A tryptophan on a loop of the target, an archaeal rubrerythrin diiron-binding domain-containing protein, marked one side of the site. Helices bearing acidic, basic and hydrophobic side chains made up much of the rest. All structures and binding effects here were computed, and confirming them would take experiments.

Target sequence: MVEIRTSDELLTFLQKALEIEASFESMSQWESYINIKKDEFRDVVSELISESEKHKAMVEELISKVKVNHQWQMPSIRPREFDFKNKTEFEIMMELSKYEKLAYDIYKNIYDALKKSDLTNLVREGDSGLFFSTLELLINDESDHQSKIARYVGKVERIR

Starting 73-residue minibinder: QGLSEEEIYHMVRAAVILIFFLGGSDPEAAIEALRELLEEMEEAGLTSEEARELVEEAIEEYEELAEEEEAEQ

Structure prediction before any mutation:
């Protein structure tokens, strides 16, 4: 079972979460390709983009509550750039399904690790309750996203 | 540069844990990510005995996991 030992480790995990959310947000550069697709595809992808903006703000709030005890230079984020050219809606949704799994996993694993960690040197005094409740919201949102993609994929596979 | 050995260890520990968090079900992908981590550590000058051993032990764990998957098939 993984224990988070330093605030630098926690910040690294939260920075990775920001990178994943920024990758979803970057899908907006494919808006012209998304808008010519079927309504259901367009609606799901647009929701993921909008949700990623909300989630980035939530993660930034979590970062602000982490104790910073020494100089740590957070790695720059390198969001994945999706390529919607020459891919079917199904192929795109399968790729997004994998990325939603990554988002779910990072939040769930941070949550579980914090439950087994000494928070004294990780999170500002008085903020641990909000920290856990925010992670629970993120986990639930990502579980919902995975379900929406799975329903879309299941519908498309029946037609094929 | 300028990081203590303890800071290097925890930076590397976070990277190893992140690989576990995000992709523990695909041992070959995890091994590749860990080997890339070793290369990045050397390029950045972020080397310590303990940090290197941490990554190498993680690679061995995934190599054992890959062997167990083959044995189950």
């Amino acid at each position: 079972m993984v224990e988070i030992r330093t605030s630098d480790e926690l910040l690294t995990f939260l920075q990775k979460a920001l990178e994943i959310e920024a990758s979803f947000e970057s899908m907006s550069q494919w808006e012209s390709y998304i808008n010519i697709k079927k309504d259901e595809f367009r609606d799901v992808v647009s929701e993921l983009i909008s949700e990623s903006e909300k989630h980035k703000a939530m993660v930034e709030e979590l970062i602000s509550k982490v104790k910073v005890n020494h100089q740590w230079q957070m790695p720059s984020i390198r969001p994945r750039e999706f390529d919607f050219k020459n891919k079917t809606e199904f192929e795109i949704m399968m790729e997004l399904s994998k990325y939603e799994k990554l988002a779910y996993d990072i939040y769930k694993n941070i949550y579980d690790a914090l439950k087994k960690s000494d928070l004294t040197n990780l999170v500002r005094e008085g903020d641990s309750g909000l920290f856990f409740s925010t992670l629970e919201l993120l986990i639930n949102d990502e579980s919902d996203h995975q379900s929406k993609i799975a329903r879309y994929v299941g519908k498309v596979e029946r037609i094929r | 540069q300028g990081l203590s050995e303890e800071e290097i260890y925890h930076m590397v520990r976070a990277a190893v844990i992140l690989i576990f968090f995000l992709g523990g079900s695909d041992p070959e992908a995890a091994i590749e990510a860990l080997r890339e981590l070793l290369e990045e550590m050397e390029e950045a000058g972020l080397t310590s005995e303990e940090a290197r051993e941490l990554v190498e032990e993680a690679i061995e764990e995934y190599e054992e996991l890959a062997e167990e998957e083959e044995a189950e098939q």

The binder's first helix lay across the site, with His10 and Arg13 at the target's Glu9, Met11 on its Trp72, and Ala14, Ile17, Leu18 and Phe21 around its Phe13. Every swap was in the binder, and each variant was compared with the parent sequence, the best design up to that point.

Tyr9Trp was predicted to be deleterious. Tyr9, in the first helix, had only grazed the target's Arg5. The variant could not be placed reliably on the target, so contacts offered no explanation.

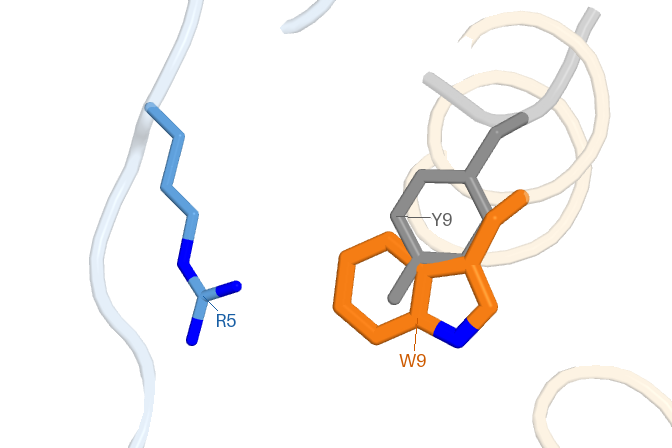
Tyr9Trp beside target Arg5, with the old side chain gray, the new one orange and target residues blue. Throughout, dashed lines are the polar contacts of just the one model drawn; the description keeps to bonds found in a majority of the models.

With His10Arg, Met11Glu, Arg13Tyr and Leu22Val, computed binding went down sharply, and no dependable pose emerged. The swaps removed Arg13's salt bridge to the target's Glu9, put a charge where Met11 had met Trp72, and added an arginine near the target's Arg5. Any of these could have contributed.

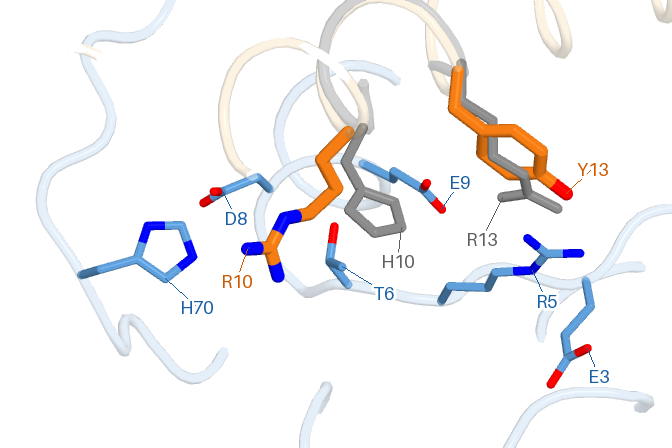
Arg13Tyr and His10Arg overlaid on the parent's pose, near target Glu3, Arg5 and Glu9.

Tyr9Phe was predicted to be neutral and was not kept. The ring still brushed the target's Arg5, although binder Met11 lost contact with Trp72. The tyrosine hydroxyl appeared dispensable.

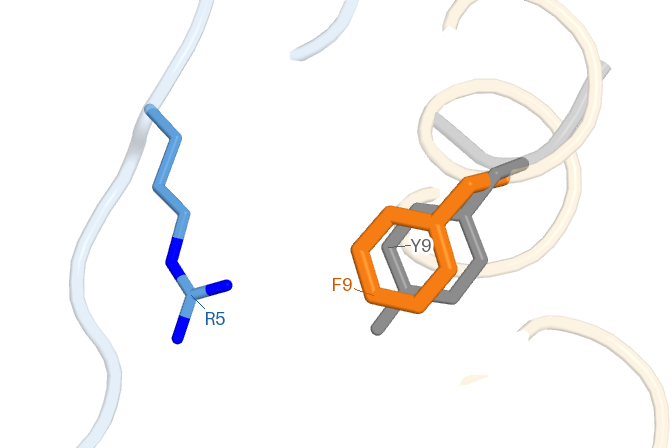
Tyr9Phe beside target Arg5.

Glu7Gln, Ala14Gly, Leu18Tyr and Leu22Pro together were predicted to destabilize the complex greatly, leaving its arrangement uncertain. Ala14 and both leucines had rested on the target's helices. Glycine and proline tend to weaken a helix, which may have disrupted this binding face.

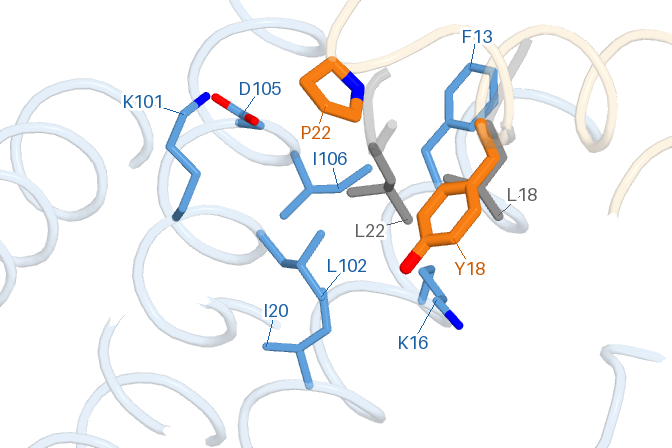
Leu18Tyr and Leu22Pro overlaid on the parent's pose, near target Phe13, Lys16, Leu102 and Ile106.

Phe21Ile was computed to be favorable and gave the new parent sequence. Isoleucine still touched the target's Val2, Phe13 and Asn109, but gave up Ile106 and a backbone hydrogen bond to Asn109. A compact hydrophobic side chain may have fitted better, though the contacts alone did not account for the gain.

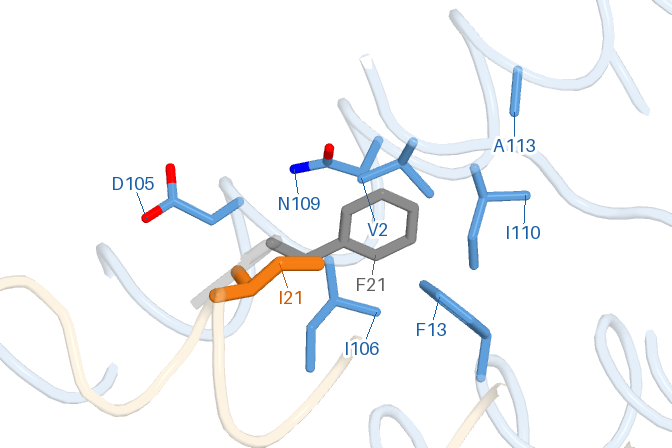
Phe21Ile among target Val2, Phe13, Ile106 and Asn109.

Computed binding fell steeply with Ala15Met, Ile17Val, Leu18Gly and Glu40Met, and the binder's position became unclear. Leu18 had covered the target's Thr12, Phe13, Lys16 and Ile106, which glycine could not do. Glu40, in the second helix, also lost the side chain that had hydrogen-bonded to the target's Ser76 backbone.

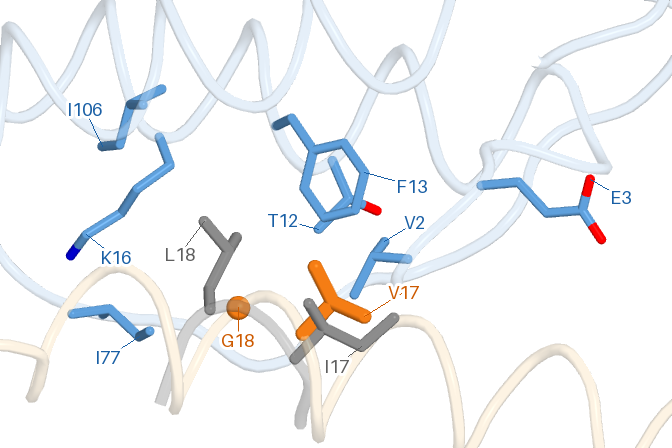
Leu18Gly and Ile17Val near target Val2, Phe13, Lys16 and Ile106.

Ala29Glu left computed binding about the same, and the parent sequence stayed. Neither side chain at this second-helix position made lasting contact with the target.

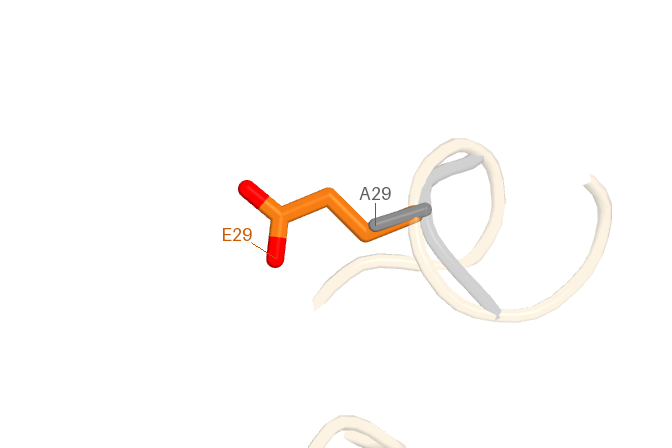
Ala29Glu, with no target residue close enough to be drawn.

Glu7Gln, Ile17Gln, Leu37Val and Glu40Tyr were predicted to be beneficial, and all were carried forward. Glu7 had sat against the like-charged target Asp8, whereas neutral Gln7 hydrogen-bonded to it. Gln17 kept the packing on the target's Val2 and Phe13 and added a hydrogen bond to its Glu3 backbone. Val37 settled on the target's Pro75, and Tyr40 traded the Ser76 bond for packing along the loop from Trp72 to Pro75. Binder Arg13 also gained a salt bridge to Glu3. No single swap could be given the credit.

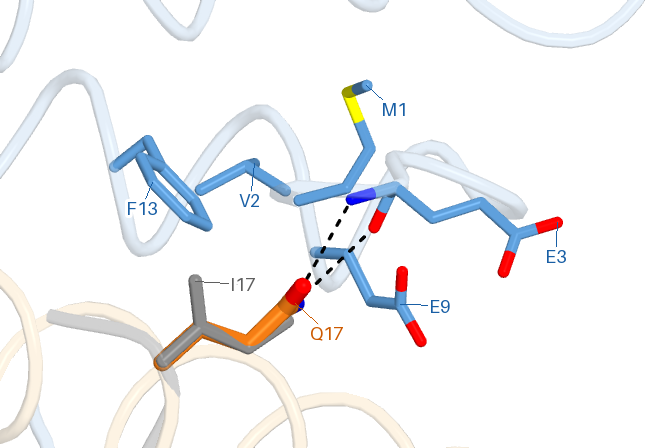
Ile17Gln beside target Val2, Glu3 and Phe13.

Arg13Phe, Ala14Val, Ile21Leu and Leu46Tyr were computed to be highly unfavorable. Phe13 of the binder touched only the target's Val2, forfeiting arginine's salt bridges to Glu3 and Glu9, a plausible cost at this acidic patch. Val14 lost the target's Thr12, Leu21 moved from Val2 and Asn109 to Asp105 and Ile106, and Tyr46 stayed on Trp72.

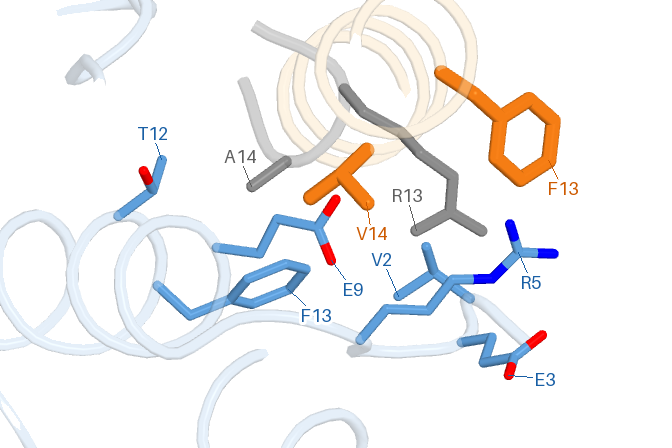
Ala14Val and Arg13Phe near target Glu3, Glu9, Thr12 and Phe13.

Leu22Met with Val37Ser was predicted to be strongly deleterious. Methionine kept the target's Lys16 and Leu102 but lost Ile77 and Ile106, while small, polar Ser37 let go of Pro75. The binder also shifted, perhaps because both helices had lost hydrophobic support.

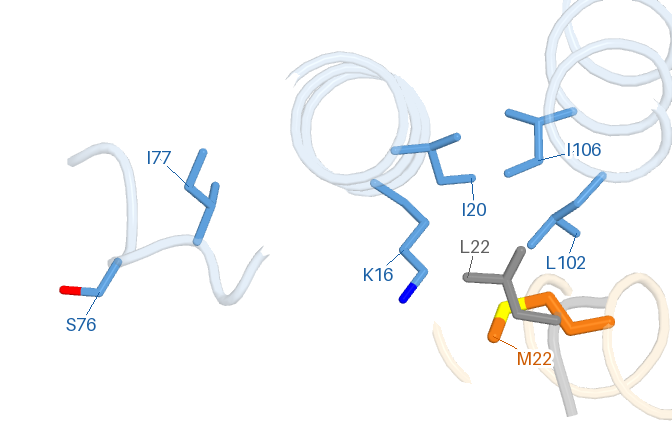
Leu22Met among target Lys16, Ile77, Leu102 and Ile106.

Leu3Met and Gln17Tyr brought a large drop in computed binding. Met3, in the binder's opening loop, held the target's Trp72 but not His70. Tyr17 only skimmed Val2 and Phe13 and lacked glutamine's bond to the Glu3 backbone, suggesting that the ring fitted poorly.

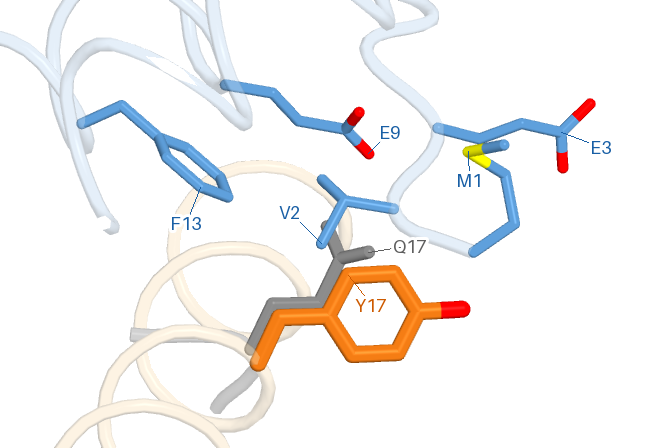
Gln17Tyr beside target Val2, Glu3 and Phe13.

Leu3Pro alone was predicted to destabilize the complex. Like methionine, proline touched the target's Trp72 but missed His70, and binder Gln7 lost its bond to Asp8. Leucine's shape seemed better suited to spanning both rings.

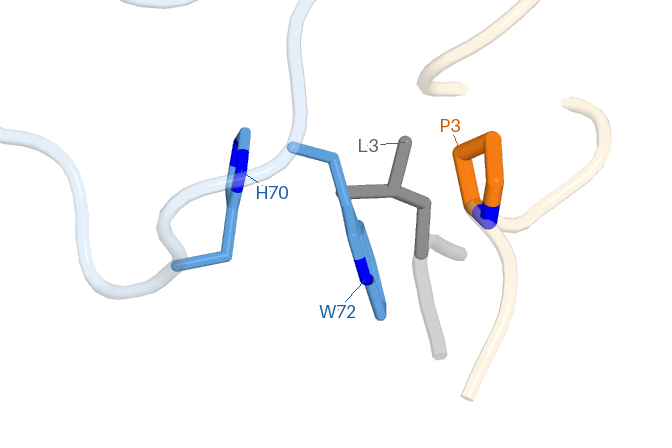
Leu3Pro beside target His70 and Trp72.

Ile19Gly with Ser48Asn was computed to be very unfavorable. Ile19, in the first helix, had leaned on the target's Ser76 and Ile77, and glycine held neither. Binder Val12 and Ala15 also came away from Met74. Loop position 48 had no stable target contact before or after.

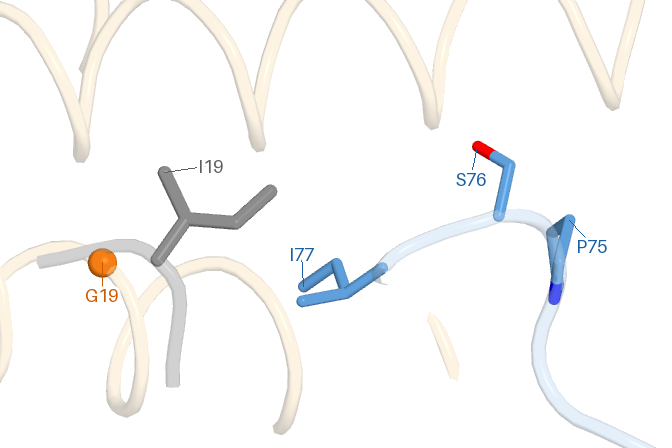
Ile19Gly beside target Pro75, Ser76 and Ile77.

For Ile19Gly by itself, computed binding went down, though less steeply. The same packing on the target's Ser76 and Ile77 vanished, so removing this side chain was enough to incur a cost. Why the pair with Ser48Asn fared worse was not clear from the contacts.

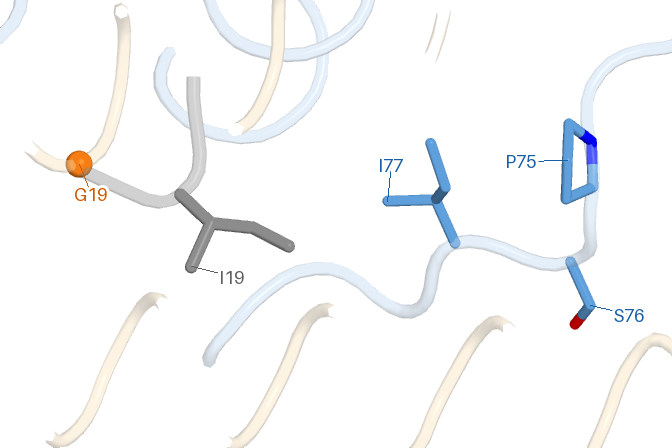
Ile19Gly as a single swap, near target Ser76 and Ile77.

Gln1Ser and Leu18Ile were predicted to stabilize the complex and entered the parent sequence. Gln1 had made no steady contact, but Ser1 lay against the target's Trp72 and formed a backbone hydrogen bond with it. Ile18 kept leucine's partners, the target's Thr12, Phe13, Lys16 and Ile106. The new terminal contact may have helped, but the swaps were not separated.

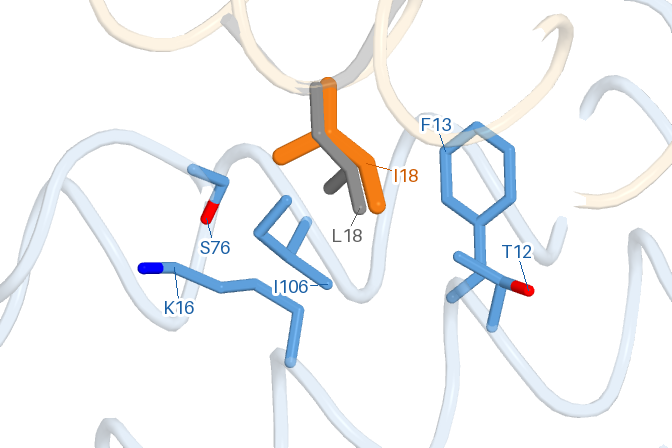
Leu18Ile among target Thr12, Phe13, Lys16 and Ile106.

Gln17Ala, Ile18Val, Gly23Asn and Tyr40Asp were predicted to be deleterious. Ala17 lost the target's Val2 and the Glu3 bond, Val18 lost Thr12, and Asn23 stayed clear of the target. Asp40 gained hydrogen bonds to Ser76 but left Trp72. The new bonds apparently did not make up for the lost contacts.

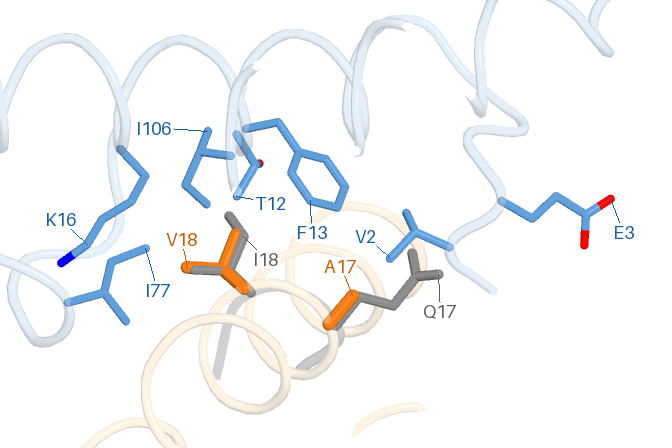
Ile18Val and Gln17Ala near target Val2, Glu3, Thr12 and Phe13.

The best design overall carried Gln1Ser, Glu7Gln, Ile17Gln, Leu18Ile, Phe21Ile, Leu37Val and Glu40Tyr. Its predicted binding was far better than the starting design's, and its interface was modelled with confidence.

Final sequence: SGLSEEQIYHMVRAAVQIIFILGGSDPEAAIEALREVLEYMEEAGLTSEEARELVEEAIEEYEELAEEEEAEQ

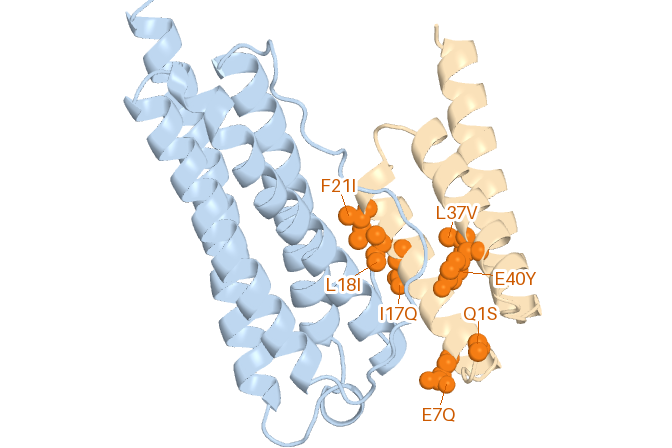
The final complex, with the target pale blue, the binder pale orange and the side chains that differ from the start as orange spheres.

The predictions favored a binder helix with an aliphatic face over the target's Phe13, Lys16 and Ile106: small Ala14, leucine or isoleucine at 18, Ile21 and Leu22. At the target's acidic edge, they favored Arg13 and His10 by Glu9, neutral Gln7 by Asp8, and Gln17 reaching the Glu3 backbone. The target's loop from His70 to Ile77 was best covered by binder Ser1, Leu3, Met11, Ile19, Val37 and Tyr40, with Trp72 as the hub. Single swaps argued against proline at 3, tryptophan at 9 and glycine at 19. Grouped swaps suggested, less firmly, avoiding aromatic rings at 13 and 17, helix breakers in the binding face, and smaller side chains at 18, 22 and 37.